# Designing a minibinder against a Streptosporangiales thioredoxin

The site on this target, a thiol-disulfide isomerase or thioredoxin from Streptosporangiales, mixes an exposed aromatic ring, aliphatic side chains, loop backbone and charges of both signs. The chemical problem is to cover its nonpolar parts without leaving polar groups short of partners. All structures here are modeled, so every effect on binding is a prediction and none is a measurement.

Target sequence: MTGPTIDEIGGPRGERATLVLFSTAFCAPCRATRRVLNEVAAIVSGVAVVEVDAESRLDLVRGLDVTSTPTVLVLDGAGAIVKRASGQPRKIDVIAALGAV

The starting design, a 65-residue binder with two helices: PSREDEERRLRARLAELRRRKARLVARRERRRRHGAGHAAAGDEALEEELEREYNEVIRRLLRLR

Modelled complex:
């Protein structure tokens, strides 16, 4: 029996959505992705950004079947995964995904 | 070797790579403070190689089942 994904990840929960970034310490595309997600959260109300360091939380990351960084999960207001993207997303794609929550 | 042994080995390798990168970054910072506005030849390339190795080890860890 598993609860909502946000309970396993932890961190702040957005009323509309939570954007979860899986990253590592030495990852330029992860840094670029962080900037994109923060920009989107500044524009779209009710959105939280949570960053998970894959090295320090390896068991969690494997359990979510995340096999590369950066990876972004879009969680709805209930904390369930509604979208997943591997690699650095474009800002417009993140905004579009938030329209679907 | 077991999956647990391989994971332990990869994690030890990550720790080593982080230490080597930290030493290079610290060296670059000391040079900057002493008025050298340019990196020593090779430091940037070495940092890039360490980052590539780190990311490869991470990828293997993420996919080790």
């Amino acid at each position: 029996m598993t609860g909502p994904t946000i309970d396993e990840i932890g961190g702040p929960r957005g009323e509309r959505a939570t954007l979860v970034l899986f990253s590592t310490a030495f990852c330029a595309p992860c840094r670029a992705t962080r900037r994109v997600l923060n920009e989107v959260a500044a524009i779209v109300s009710g959105v939280a950004v949570v960053e998970v360091d894959a090295e320090s939380r390896l068991d969690l990351v494997r359990g979510l079947d995340v096999t590369s960084t950066p990876t972004v999960l879009v969680l709805d207001g209930a904390g369930a995964i509604v979208k997943r993207a591997s690699g650095q997303p474009r800002k417009i794609d993140v905004i579009a995904a938030l329209g679907a929550v | 070797p077991s999956r647990e042994d391989e994971e332990r080995r990869l994690r030890a390798r990550l720790a080593e790579l982080r230490r080597r990168k930290a030493r290079l970054v610290a060296r670059r910072e000391r040079r900057r403070r002493h008025g050298a506005g340019h990196a020593a030849a090779g430091d940037e390339a070495l940092e890039e190689e360490l980052e590539r190795e780190y990311n490869e080890v991470i990828r293997r860890l993420l996919r080790l089942r």

Each mutant is made from the best design so far, called the parent, and compared with it. Changes always refer to binder residues.

## Around target E55 and F26

The first mutant combines R18L and R63K. In the parent, R18 on helix 1 forms a salt bridge with target E55, and R63 on helix 2 hydrogen-bonds to the backbone of target T67. Predicted affinity decreases. Both new side chains only graze those partners, so the lost polar interactions are a plausible cause, though neither change can be blamed individually.

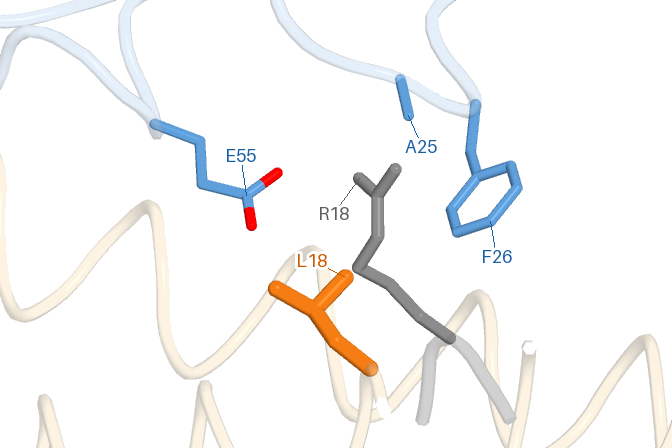
R18L near target A25, F26 and E55, with the old side chain gray, the new one orange and the target's residues blue. Dashes in these pictures mark polar contacts in a single prediction; some don't hold up in repeat predictions, and the text doesn't count them.

R18V replaces the same bridging arginine on its own, and the mutant scores level with the parent, which stays. Valine hardly reaches target E55. The salt bridge seems dispensable here, which suggests that the previous loss came from R63K or from leucine in particular.

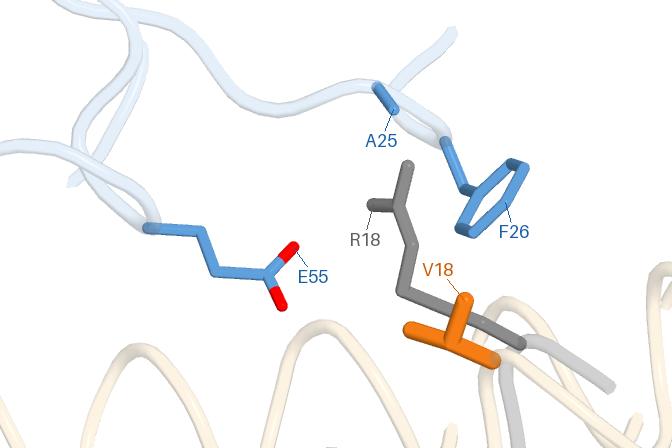
R18V beside target A25, F26 and E55.

N55I and I58Q swap polar and nonpolar character in mid helix 2, where N55 hydrogen-bonds to the backbone of target F26 and I58 rests against target T24 and E55. The pair is computed to be unfavorable. Q58 keeps the packing and adds hydrogen bonds to target E55 and T69, but I55 makes no lasting contact, and binder L14 loses its contact with target E55. The new bonds may not repay the lost backbone bond and the cost of taking an amide out of water.

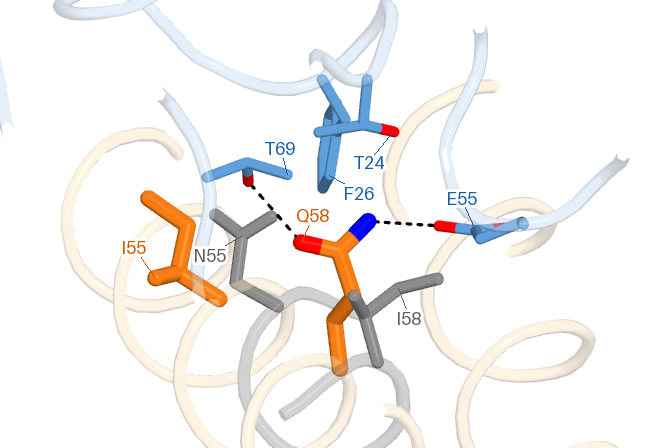
N55I and I58Q with target T24, F26, E55 and T69.

## The end of helix 2 and target R62

R59L replaces a helix 2 arginine that has no consistent target partner. Predicted affinity holds steady, and the change is not kept. Leucine settles against target S68 while binder R11 leaves target L58, so the contacts may simply offset each other.

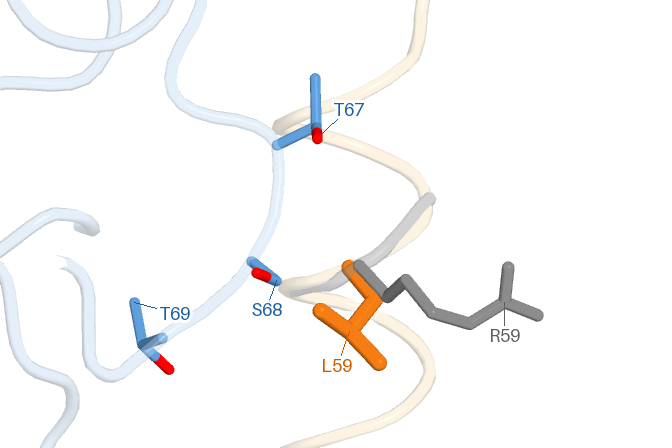
R59L near target T67, S68 and T69.

L61E puts an acid in place of a leucine that lies against target L58 and hydrogen-bonds through its backbone to target R62. This mutant comes out behind in the prediction. Glutamate still meets target L58 and gains a salt bridge with target R62, but the backbone bond disappears. An exposed ion pair is probably poor compensation for that bond and for a carboxylate beside a nonpolar surface.

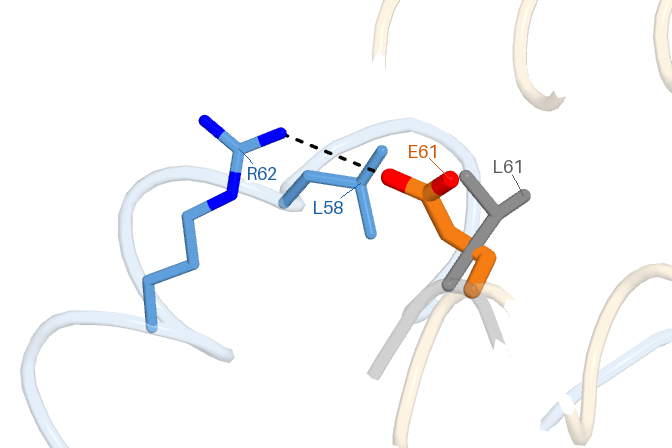
L61E with target L58 and R62.

L64D, in the binder's terminal loop, alters a residue that just brushes target R62. The change is computed to be neutral and is left out. Aspartate is equally distant, apparently too far away to benefit from the opposite charge.

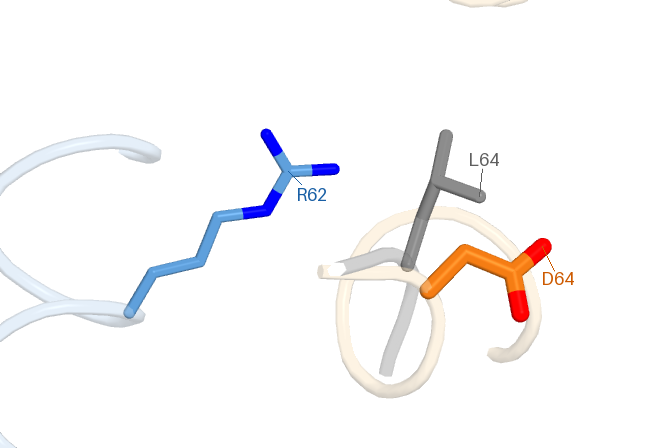
L64D beside target R62.

The next mutant pairs E7Q with L61K. E7 on helix 1 forms a salt bridge with target R62 while sitting near the like-charged target D59, and L61 contacts target L58 and R62. It scores far below the parent, and the model cannot place it reliably. Removing an acid and adding a base near target R62 may make that region repulsive, but there are no dependable contacts to confirm this.

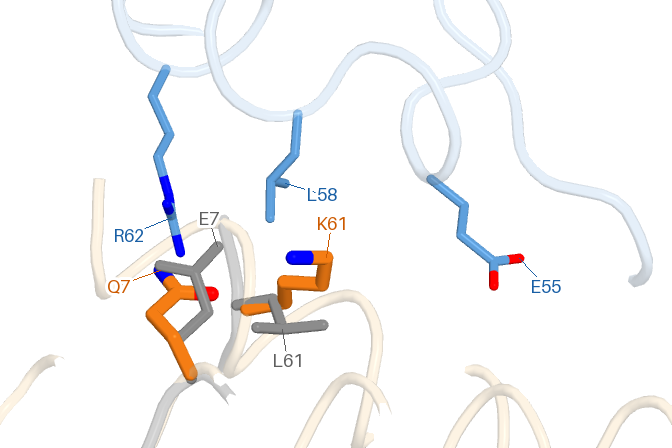
E7Q and L61K laid onto the parent's pose, with target E55, L58 and R62.

L62M changes a helix 2 leucine that sits against target T67 and S68. Predicted affinity increases, and this mutant becomes the parent. Methionine retains those neighbors and extends to target A54, V61, V66 and T69, although binder R11 loses target L58 and binder I58 loses target T24. A longer, unbranched, nonpolar chain seems to fit a recess that leucine only partly fills.

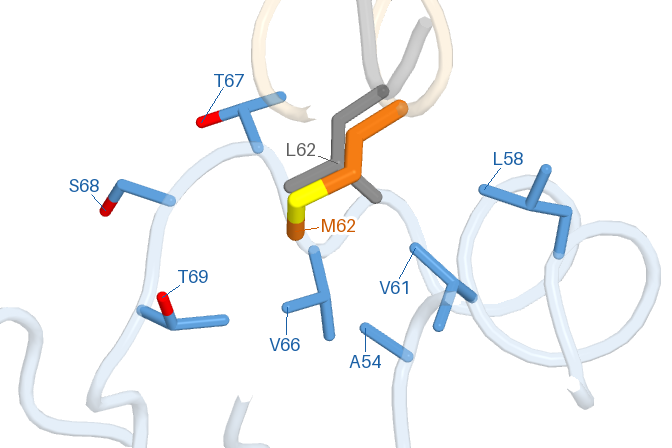
L62M among target A54, L58, V61, V66, T67, S68 and T69.

## Along the face of helix 2

E7D shortens the acid paired with target R62, and Y54P replaces a tyrosine that lies against target F26 and E55 and hydrogen-bonds to the latter. Together they are computed to be strongly unfavorable. D7 keeps its salt bridge, whereas P54 has no stable contact, and binder R65 loses its bridge to target D65. Proline is the likelier cause, since it removes the ring and tends to disrupt a helix, but the two changes are not separated.

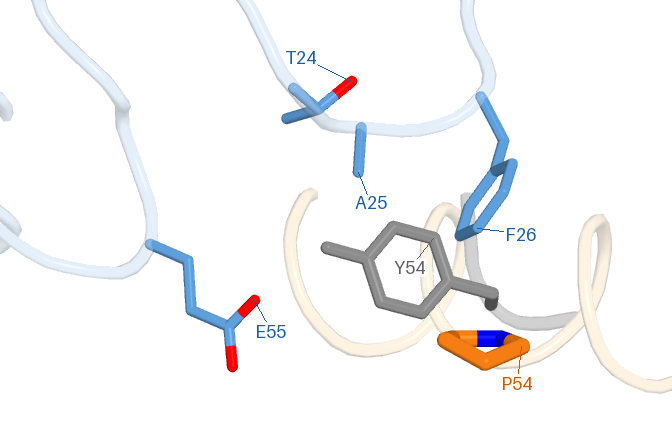
Y54P near target T24, A25, F26 and E55.

Y54K and I58N replace that same tyrosine and the isoleucine that rests on target E55. The mutant falls far behind in the prediction, with no trustworthy bound arrangement. Making both residues more polar probably strips the helix of a continuous packing surface.

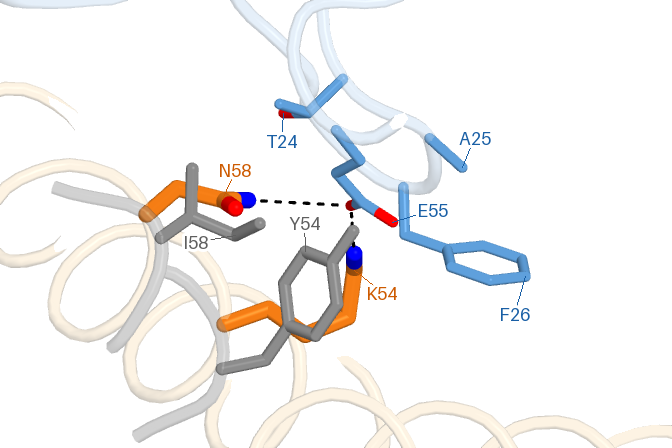
Y54K and I58N with target T24, A25, F26 and E55.

M62Q substitutes an amide for the methionine lodged among target A54, V61 and V66 through T69. Predicted affinity decreases sharply, and the binder's placement becomes uncertain. Glutamine is about as long as methionine, so this recess appears to require nonpolar character as well as reach.

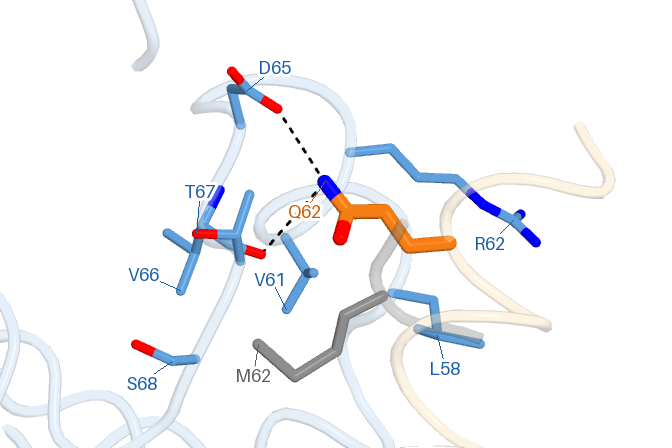
M62Q with target L58, V61, R62, D65, V66, T67 and S68.

R63N shortens a residue that leans on target T67 and hydrogen-bonds to its backbone. The score is much the same, so the parent stands. Asparagine preserves both interactions, suggesting that the backbone bond matters more than a positive charge. That would also fit the earlier mutant containing R63K, which lost the bond.

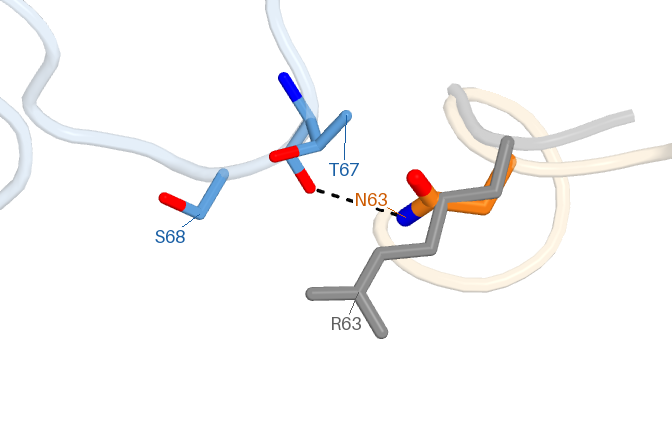
R63N beside target T67 and S68.

Y54L acts alone on the tyrosine that contacts target F26 and E55. It scores below the parent. Leucine makes only glancing contact with target F26 and cannot hydrogen-bond to target E55. Nonpolar character alone seems insufficient here, as tyrosine supplies both a broad ring and a hydroxyl.

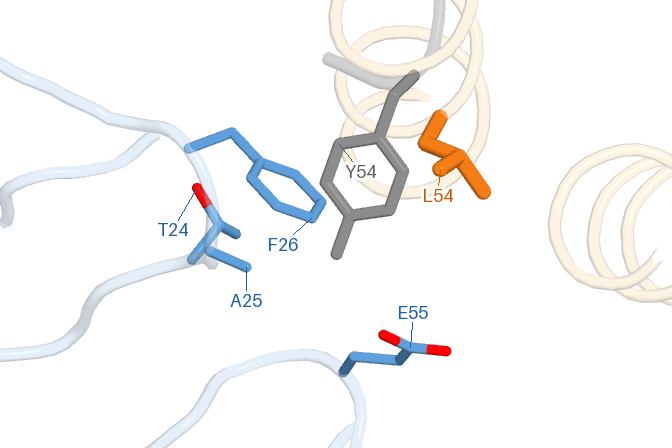
Y54L with target T24, A25, F26 and E55.

L61K now appears by itself, replacing the leucine that meets target L58 and R62. The prediction is essentially unchanged, and leucine stays. Lysine keeps the packing, presumably through its methylenes, and also the backbone bond that glutamate lost, while binder Y54, N55 and I58 pick up target T24. This points to E7Q, or the combination, in the earlier double mutant, although that one had a different parent.

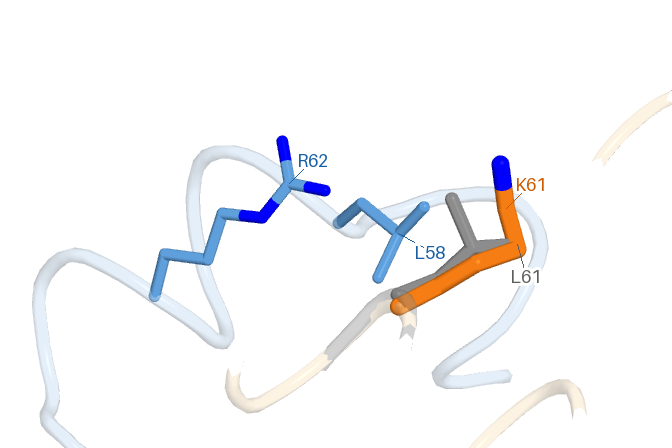
L61K with target L58 and R62.

## Where both helices meet target E55 and F26

L14A trims a helix 1 leucine that presses on target E55. The mutant comes out ahead in the prediction and is the new parent. Alanine scarcely contacts the glutamate, but binder R18 now lies against target F26, Y54 reaches target A25, and N55 hydrogen-bonds to target T24. Removing nonpolar bulk beside a charged group may let both helices seat more closely.

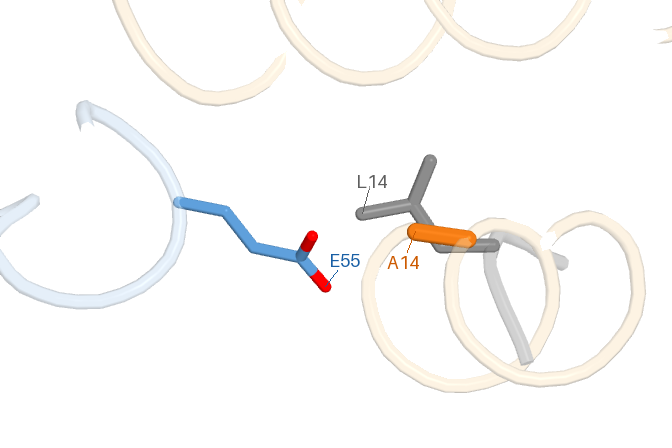
L14A beside target E55.

I58M replaces the helix 2 isoleucine resting on target T24 and E55. Predicted affinity barely moves, and the change is not retained. M58 adds target A54, but binder M62 loses target A54 and V66, and binder N55 loses its bond to target T24. The two methionines may compete for the same space.

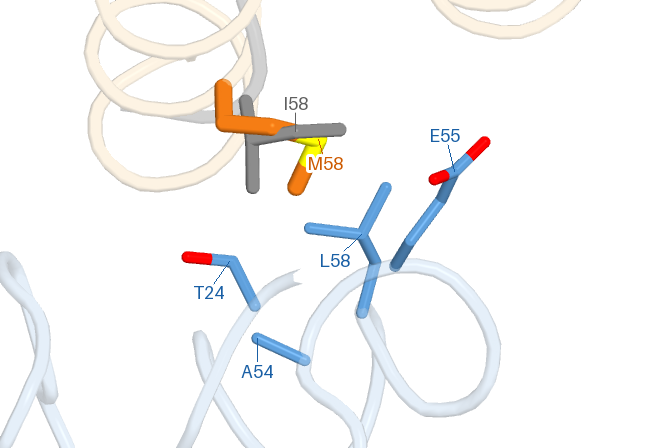
I58M with target T24, A54, E55 and L58.

R59V changes an arginine that only skims target T67. It scores on a par with the parent, which is kept. Valine makes similarly faint contact, and together with the leucine result this suggests a peripheral, tolerant position.

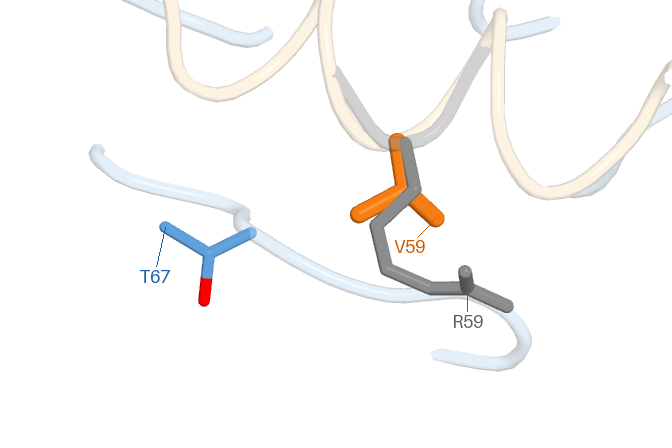
R59V near target T67.

R18K and K21F alter neighboring turns of helix 1. R18 lies against target F26 and E55 and forms a salt bridge with the latter, while K21 also contacts target F26. The pair is computed to be favorable and is carried forward. K18 keeps the bridge and the contact with target F26, and F21 sets a second ring against that phenylalanine. Binder E51 gains target C27 and a bond to the backbone of target A28, and binder Y54 shifts its packing from target E55 to T24. Aromatic packing is a plausible explanation, but neither change is isolated.

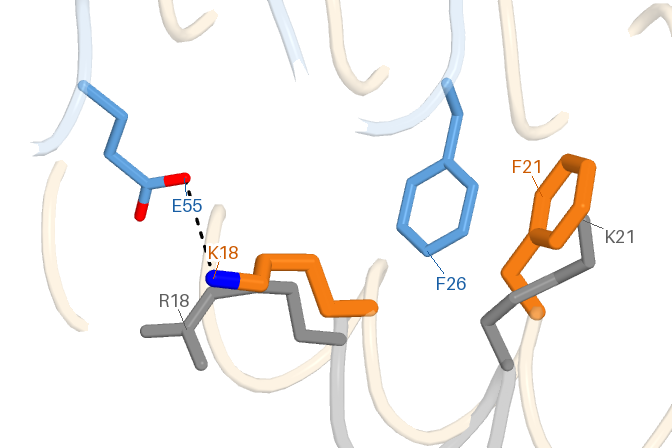
R18K and K21F with target F26 and E55.

E51T shortens the helix 2 glutamate that lies along target F26 and C27 and bonds to the backbone of target A28. Predicted affinity decreases, so glutamate remains. Threonine retains only a faint contact with target F26, and binder Y54 loses target T24. The shorter chain probably cannot reach the backbone NH that the carboxylate accepts a bond from.

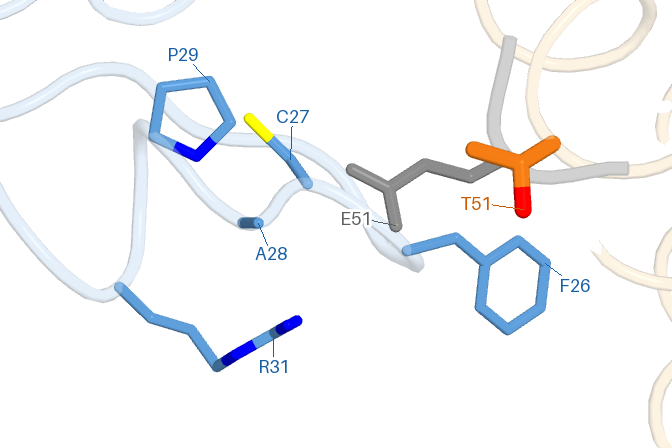
E51T near target F26, C27, A28, P29 and R31.

## What the target wants

The best design carries L14A, R18K, K21F and L62M. It scores far above the start, and its interface is predicted with confidence.

Final sequence: PSREDEERRLRARAAELKRRFARLVARRERRRRHGAGHAAAGDEALEEELEREYNEVIRRLMRLR

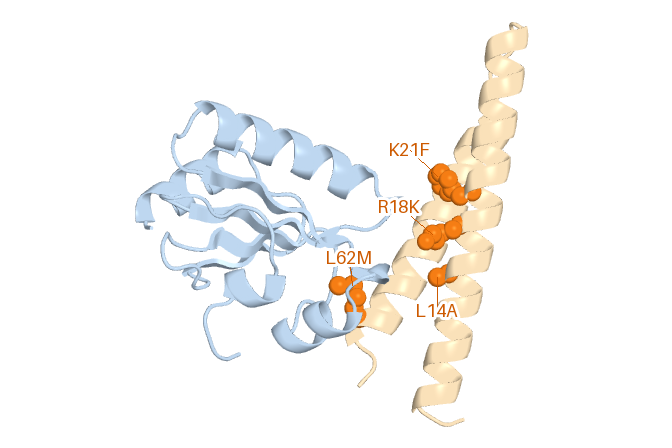
The final complex, with the target pale blue, the binder pale orange and the side chains that differ from the start as orange spheres.

The predictions favor two anchoring regions. One is the recess lined by target A54, V61 and V66 through T69, best served by a flexible nonpolar methionine at binder position 62. The other is target F26, surrounded by binder K18, F21, E51 and Y54, although K18 and F21 are supported only as a pair. Between these regions, the models prefer the ring and hydroxyl of binder Y54, a nonpolar residue at binder position 58, and a small one at position 14.

They also favor preserving hydrogen bonds to the target's backbone, from binder E51 to target A28 and, on evidence from double mutants, from binder N55 to target F26 and binder position 63 to target T67. An acid at binder position 7 is worth keeping near target R62, while positions 59 and 64 tolerate the changes tried. The predictions argue against glutamine at binder position 62, glutamate at 61, shortening E51 and removing the ring of Y54. A new salt bridge or side-chain hydrogen bond is not by itself a sign of better predicted binding.